An arginine near the C-terminus of the target, a DUF167 domain-containing protein from a Desulfurococcaceae archaeon, was the most distinctive residue of this site. It stood beside a patch of leucines and isoleucines, offering a binder both a positive charge and a long, partly nonpolar side chain. The binder was a 72-residue helical miniprotein. Nothing here was measured: all structures and binding outcomes are computed predictions.

Target sequence: MPLSELRESILRAIRKNLSETGEGVTLIVRVETGSNESYLTIEGDELVFKTRETSESKLNAVLVGFLSRELRIPSSRIDVVYGHRSHIKRLLVRDVGIEDLEGRLLRAIKLI

Starting binder sequence: SEARRRRIIAEIDEIIRQEVELLARGLRSPEDRRRFARLLRRQRELADMLPGPDGGFYRLVANMLADLAARQ

Predicted complex (target, then binder):
């Protein structure tokens, strides 16, 4: 796949899962538990967080902590706003522009 | 500036071309591995000069190339 096609595909998937708000940007992430590694990736048009964590009650904290470290955004600016008990979660990332968050997500995503 | 942005992207594109060539040769010598590592560092530095998705994308490509190299 040429780099231009890869760029378009990845940006399309990211953009599909981001929405601007008055407070920042919402982000939709699907969580997969019990993985051999913990990382953020793209599958189809979805952002997918794969995690070693198996405890349902810890998923929100693990996801927020991971995003805080990888995106370099204080965890106090990242909240799960929908899907607290669901593997499909919506988060609000406060005080960030959508293009800035896109760039941070691209730096955090692992495609292998 | 747009001219500066274009120059940075052109330099990154050339670096990627060289990285791909080294990977195709298999990264068998310590010299090739050191050259590959230097190219990755430079690519990441240049990508960090690009705001938003442009920089993000070229960092993602650097990470993919690093992962491929690790599997050699």
């Amino acid at each position: 796949m040429p780099l231009s096609e890869l760029r378009e595909s990845i940006l399309r998937a990211i953009r599909k899962n981001l929405s601007e708000t008055g407070e920042g940007v919402t982000l939709i992430v699907r969580v997969e538990t019990g993985s051999n590694e913990s990382y953020l990736t793209i599958e189809g048009d979805e952002l997918v967080f794969k995690t070693r964590e198996t405890s349902e009650s810890k998923l929100n904290a693990v996801l927020v902590g991971f995003l805080s470290r990888e995106l370099r955004i204080p965890s106090s600016r990242i909240d799960v706003v929908y899907g607290h008990r669901s593997h499909i979660k919506r988060l609000l990332v406060r005080d960030v522009g959508i293009e800035d968050l896109e760039g941070r997500l691209l730096r955090a995503i692992k495609l292998i | 500036s747009e001219a500066r942005r274009r120059r940075i992207i052109a330099e990154i594109d050339e670096i990627i071309r060289q990285e791909v060539e080294l990977l195709a040769r298999g990264l068998r010598s310590p010299e090739d591995r050191r050259r590959f590592a230097r190219l990755l560092r430079r690519q990441r530095e240049l990508a960090d000069m690009l705001p938003g998705p442009d920089g993000g994308f070229y960092r993602l490509v650097a990470n993919m190339l690093a992962d491929l190299a690790a599997r050699q």

That arginine was the target's R107, and in the starting model it formed a salt bridge with D48 on the binder's second helix. Most other contacts came from the binder's third helix. There, P53 lay against the target's E99 and E102, D54 paired with the target's R7, and R59 ran alongside R107. Binder F57 rested on the target's L3, L6 and R7, and binder L60 sat among the target's I10, L106, I109 and L111. Binder M64 met the target's L6 and L111, while binder V61 and, from the first helix, I16 both touched the target's L3. This design served as the initial running best, and every replacement below was made in the binder.

The first variant combined I16V, M49E and R59F, and it was expected to be a stronger binder than the start. V16 kept the contact with the target's L3, and position 49, on the second helix, had no lasting target contact as either residue. The clearest change was at position 59, where arginine had placed a positive charge next to the target's R107. Phenylalanine still lay against R107 but without that repulsion, and aromatic rings generally make good partners for arginine. This variant alone could not apportion the credit, and all three replacements entered the running best.

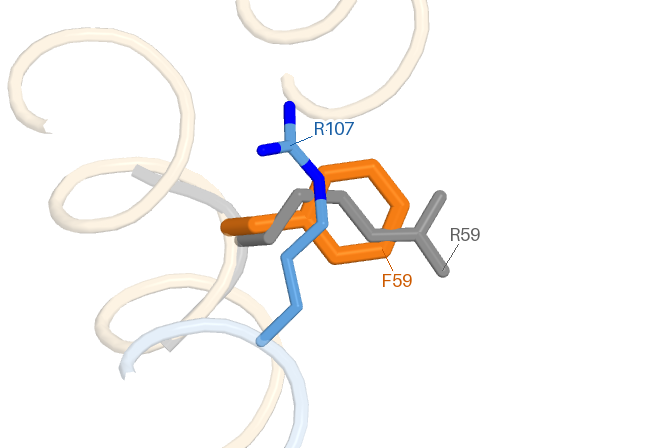
R59F is shown beside the target's R107, with the old side chain in gray, the new one in orange and target residues in blue. Throughout, dashed lines are the polar contacts of just the one model drawn; the discussion ignores those that don't recur across predictions.

With F59R, computed binding went down sharply. The restored arginine again brought its charge close to the target's R107. Because V16 and E49 stayed in place, this reversal isolated position 59 and showed that phenylalanine was strongly preferred there in the predictions, probably because it covered R107 without repelling it. F59 was retained.

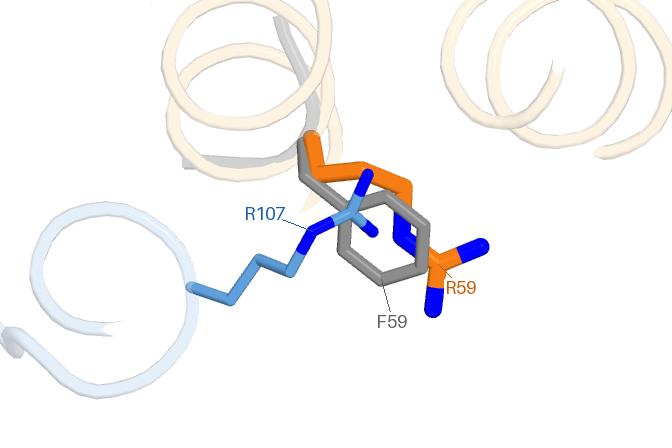
F59R is shown next to the target's R107.

L60I was predicted to diminish binding greatly. Leucine had nestled among the target's I10, L106, I109 and L111, whereas the isoleucine variant could not be placed on the target with confidence. The two residues are equally large and similarly nonpolar, but isoleucine branches nearer the backbone, so shape may have mattered in this pocket. The running best kept L60.

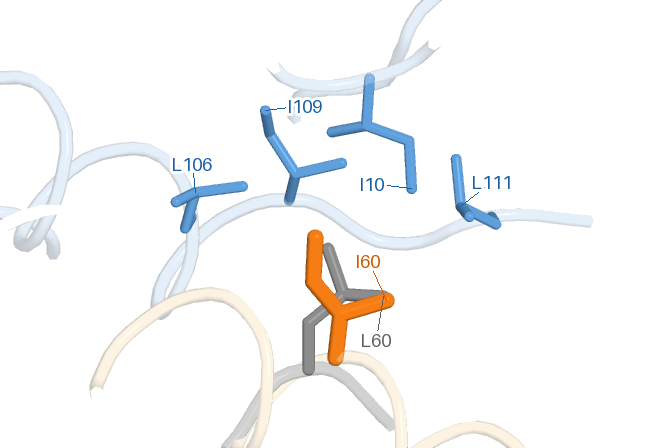
L60I is shown with the target's I10, L106, I109 and L111.

R71M, near the end of the third helix, was predicted to boost binding. Arginine had hydrogen-bonded to the backbone of I112, the target's terminal residue, while methionine only grazed it. The contacts did not explain the gain, although an exposed hydrogen bond is often worth little because water competes for it. M71 joined the running best.

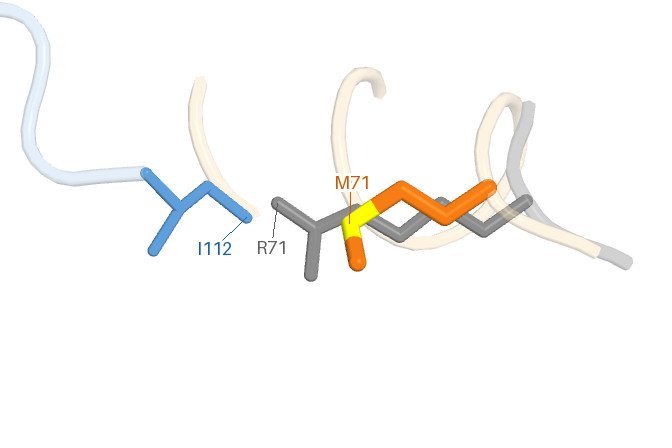
R71M is shown near the target's I112.

The variant carrying F57L, L60Y and D67L was expected to be a much weaker binder. Before the replacements, F57 had covered the target's L3, L6 and R7, L60 had filled the nonpolar pocket, and D67 had leaned on the target's I112. Afterward there was no reliable model of the complex. A smaller residue at 57 or a bulky, polar-tipped one at 60 could each have spoiled the fit, but no single replacement could be blamed, and none was kept.

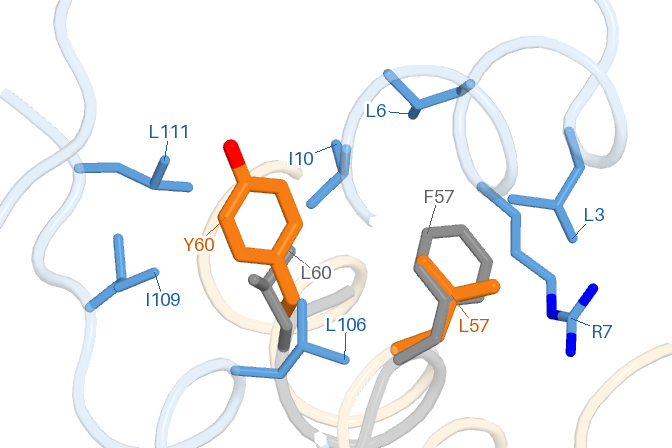
L60Y and F57L are shown with the target's L3, L6, R7, I10, L106, I109 and L111.

A47D, on the second helix, sent computed binding far down. Alanine and aspartate each made only glancing contact with the target's R107, so the contacts gave no clear reason. Aspartate is less comfortable in a helix than alanine, and here it added a negative charge right beside the binder's own D48 and E49, which may have been costly. A47 stayed.

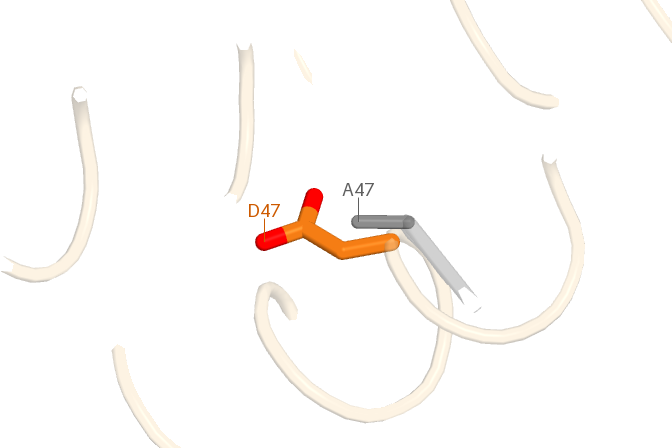
A47D is shown on the binder, with no target residue near enough to be drawn.

Together, F57Y, M64K and L68I were predicted to diminish binding. Y57 gained a hydrogen bond to the backbone of the target's L3 and still lay on R7, but it lost the packing against L3 and L6. K64 exchanged methionine's contact with the target's L6 for a hydrogen bond to the L111 backbone, and I68 no longer reached the target's I112. Binder V61 and D67 also lost their contacts. Taken as a whole, the variant traded nonpolar packing for two hydrogen bonds, apparently a poor exchange on this surface, and it was set aside.

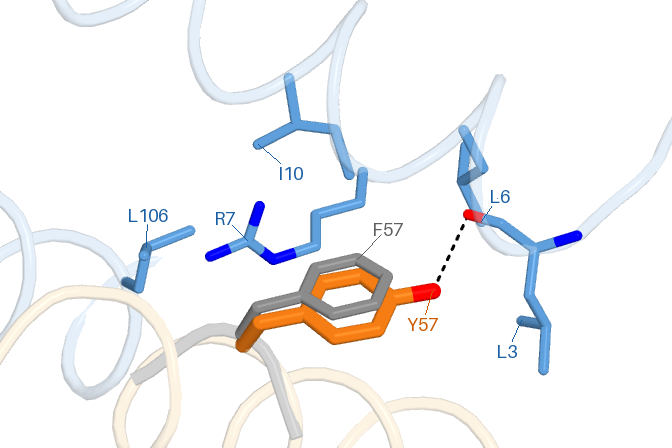
F57Y is shown with the target's L3, L6, R7, I10 and L106.

V16A gave a variant expected to be a weaker binder. Valine had only brushed the target's L3 in the running best, but alanine made no steady contact at all, and binder L60 lost touch with the target's I109. Since isoleucine had also reached L3, position 16 seemed to need some nonpolar bulk to cover this edge of the site. V16 remained.

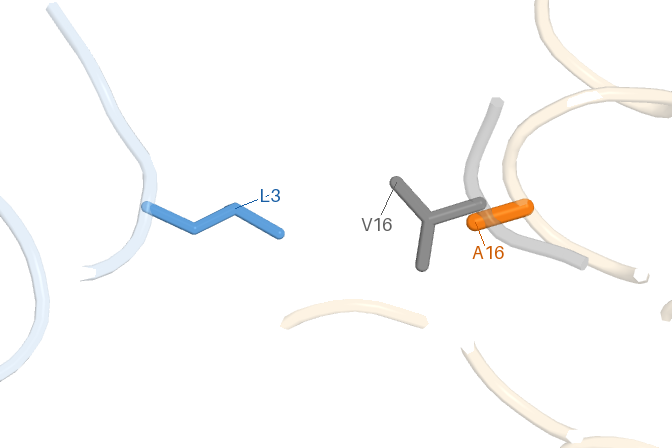
V16A is shown near the target's L3.

Y58L, on the third helix, left computed binding essentially unchanged. Neither residue made a lasting contact with the target in this setting. Binder L60 lost its contact with the target's I109, and binder V61 its contact with L3, at no evident cost. The running best kept its tyrosine.

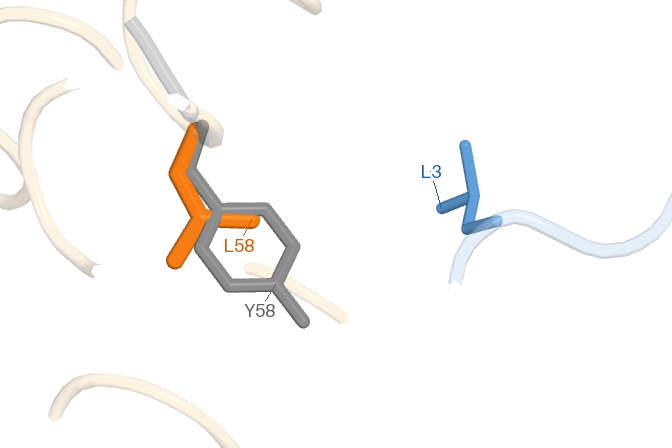
Y58L is shown with the target's L3.

With I12L, on the first helix, computed binding went up. Position 12 had no steady target contact before or after, but the partners of the target's R7 changed. Binder D13 now formed a salt bridge with it and binder Y58 a hydrogen bond, while the salt bridge from D54 disappeared, as did the contact between V61 and the target's L3. The leucine may have adjusted how the binder's helices sat together, letting two residues engage R7. L12 was carried forward.

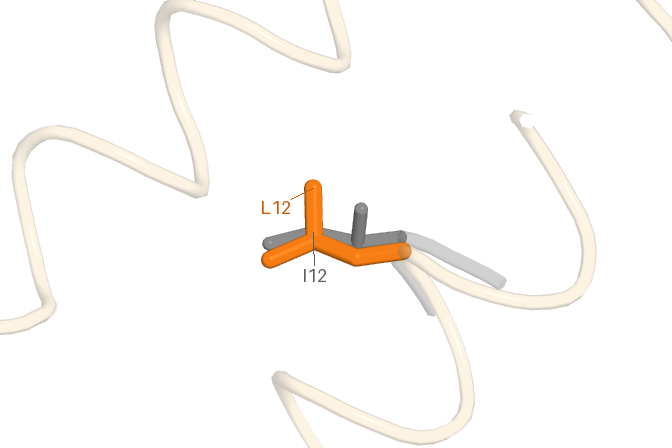
I12L is shown within the binder, with no target residue close enough to appear.

A47D, now made alongside L12, was predicted to diminish binding. Where alanine had scarcely met the target's R107, aspartate formed a salt bridge and a backbone hydrogen bond with it, but binder L60 lost its contact with the target's I10. Aspartate therefore fared worse than alanine with or without a salt bridge, consistent with a local cost in the binder that the new pairing did not repay. It was again discarded.

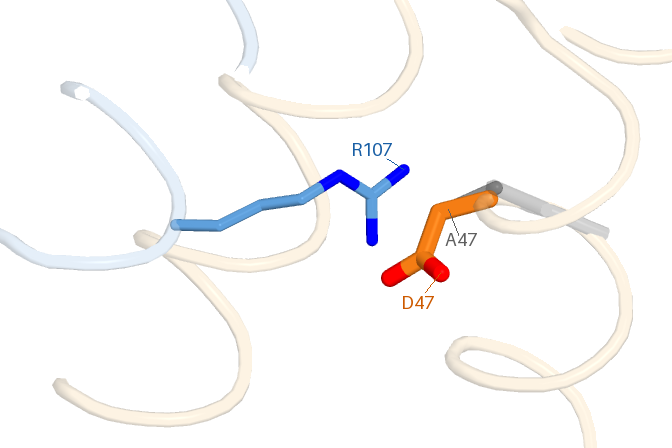
A47D is shown beside the target's R107.

F59W made no appreciable difference to predicted binding. Tryptophan lay against the target's R107 just as phenylalanine had. This suggested that an uncharged aromatic face was what suited the position, and that a larger ring added little. F59 stayed in the running best.

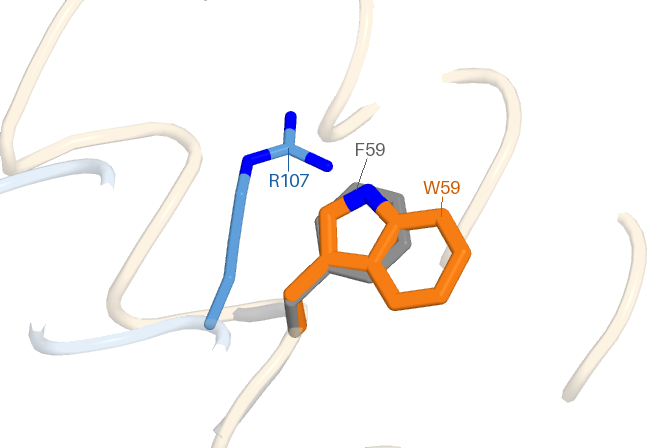
F59W is shown against the target's R107.

For G52S, in the loop before the third helix, computed binding went down steeply. Glycine had passed lightly by the target's E99 and G103. Serine did the same and also grazed D100, but the neighboring binder P53 lost its contact with E99. Glycine takes little room and allows backbone angles that other residues resist, so even a small side chain may have disturbed the turn. G52 was kept.

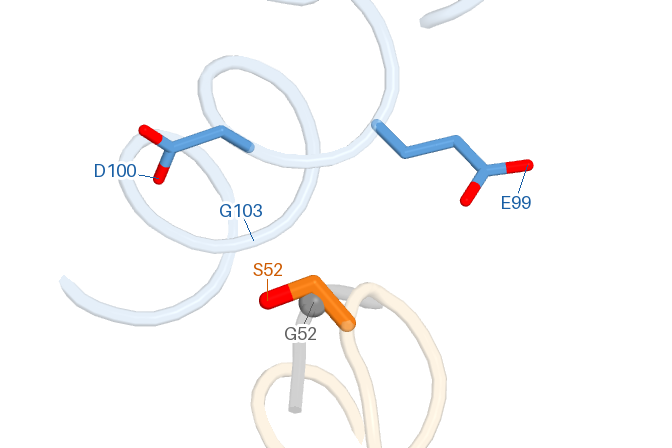
G52S is shown with the target's E99, D100 and G103.

Combining A47V, D48N and L60I produced a variant expected to be a far weaker binder. N48 gave up the salt bridge to the target's R107, although the backbones of binder V47 and L50 gained hydrogen bonds to it. I60 touched the target's I10, L106 and L111 but missed I109. The target's R7 switched from binder D13 and Y58 back to D54, while binder V61 regained L3 and D67 lost I112. L60I had already been very unfavorable alone, so the separate effects of A47V and D48N remained unknown. None of the three was adopted.

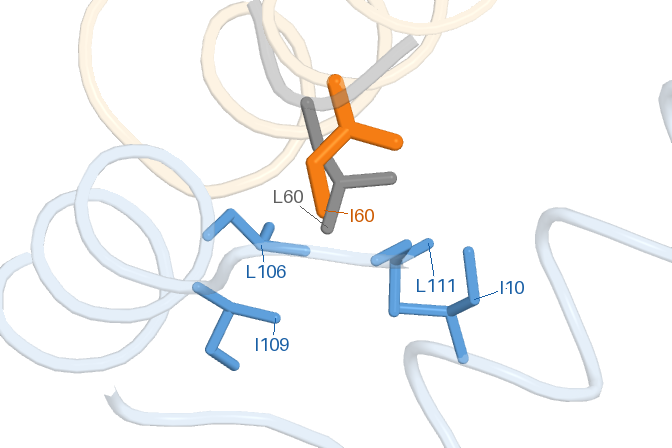
L60I is shown among the target's I10, L106, I109 and L111.

Predicted binding held about level with F57W. Tryptophan covered the same target residues, L3, L6 and R7. Around it, the target's R7 paired with binder D54 instead of D13 and Y58, and binder V16 lost L3, while M64 gained the target's L6 and A47 made a backbone hydrogen bond to R107. These changes may have roughly canceled, and the running best retained F57.

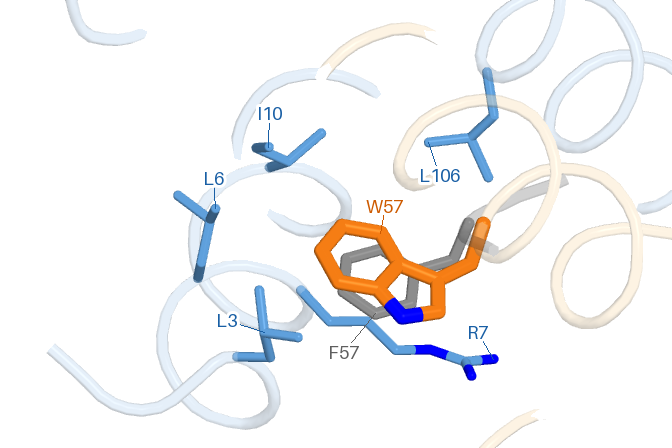
F57W is shown with the target's L3, L6, R7, I10 and L106.

Y58L, this time made alongside L12, was predicted to diminish binding markedly. Leucine could not supply the hydrogen bond that tyrosine now made to the target's R7, and the salt bridge from binder D13 went too. The return of the D54 salt bridge and of V61's contact with the target's L3 did not compensate. The same replacement had been neutral earlier, so tyrosine seemed to matter only once it was engaging R7. That bond may not be the whole explanation, since F57W lost it without penalty. Y58 stayed.

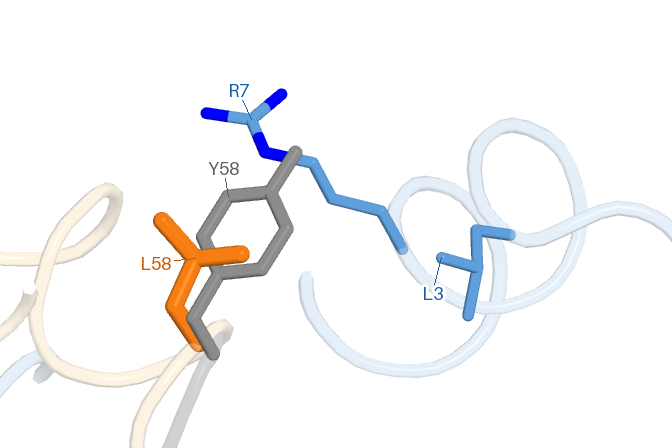
Y58L is shown with the target's L3 and R7.

The G52K variant was expected to be a much weaker binder. In place of glycine's light contact with the target's E99 and G103, lysine lay against D100 and formed a salt bridge with it. Both a small polar residue and a long charged one had now fared badly here, which pointed to a need for glycine itself, perhaps for the shape of the loop. The lysine was not kept.

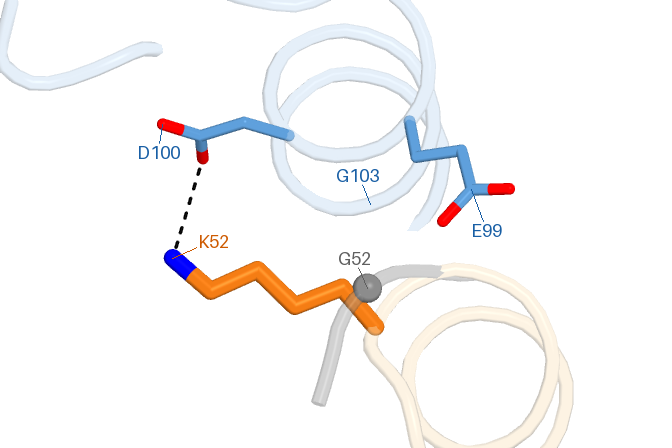
G52K is shown with the target's E99, D100 and G103.

The best design overall carried I12L, I16V, M49E, R59F and R71M. It was expected to be a much stronger binder than the start, and its interface was modelled with confidence.

Final binder sequence: SEARRRRIIAELDEIVRQEVELLARGLRSPEDRRRFARLLRRQRELADELPGPDGGFYFLVANMLADLAAMQ

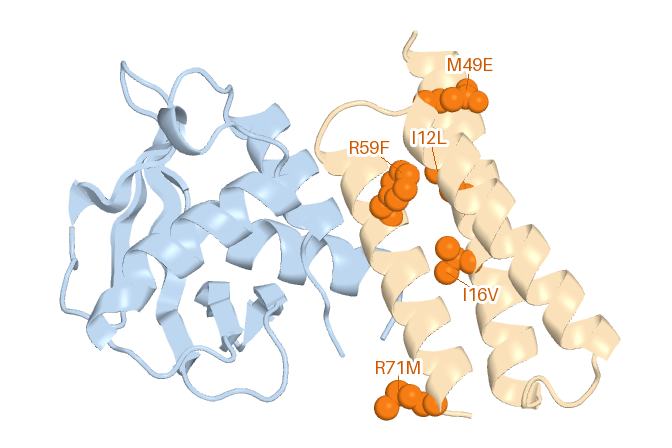
The final complex is shown with the target in pale blue, the binder in pale orange and the side chains that differ from the start as orange spheres.

For this target, the predictions favored a nonpolar center carried by the binder's third helix. That meant leucine, rather than isoleucine, at 60 in the pocket formed by the target's I10, L106, I109 and L111, and phenylalanine or tryptophan at 57 over the target's L3, L6 and R7. A nonpolar residue larger than alanine at 16 covered the target's L3. Binder M64, D67 and L68 extended the packing to the target's L111 and I112, though they were never tested singly, and methionine was preferred to arginine at 71.

The target's R107 was best met by an aromatic residue at binder position 59, with D48 supplying a salt bridge. The target's R7 was held by binder D13 and Y58, an arrangement that appeared with leucine at 12. Glycine was favored at 52, next to the proline that rested on the target's E99. The predictions argued against a positive charge at 59, aspartate at 47, a side chain at 52, and giving up nonpolar packing to gain a hydrogen bond or salt bridge.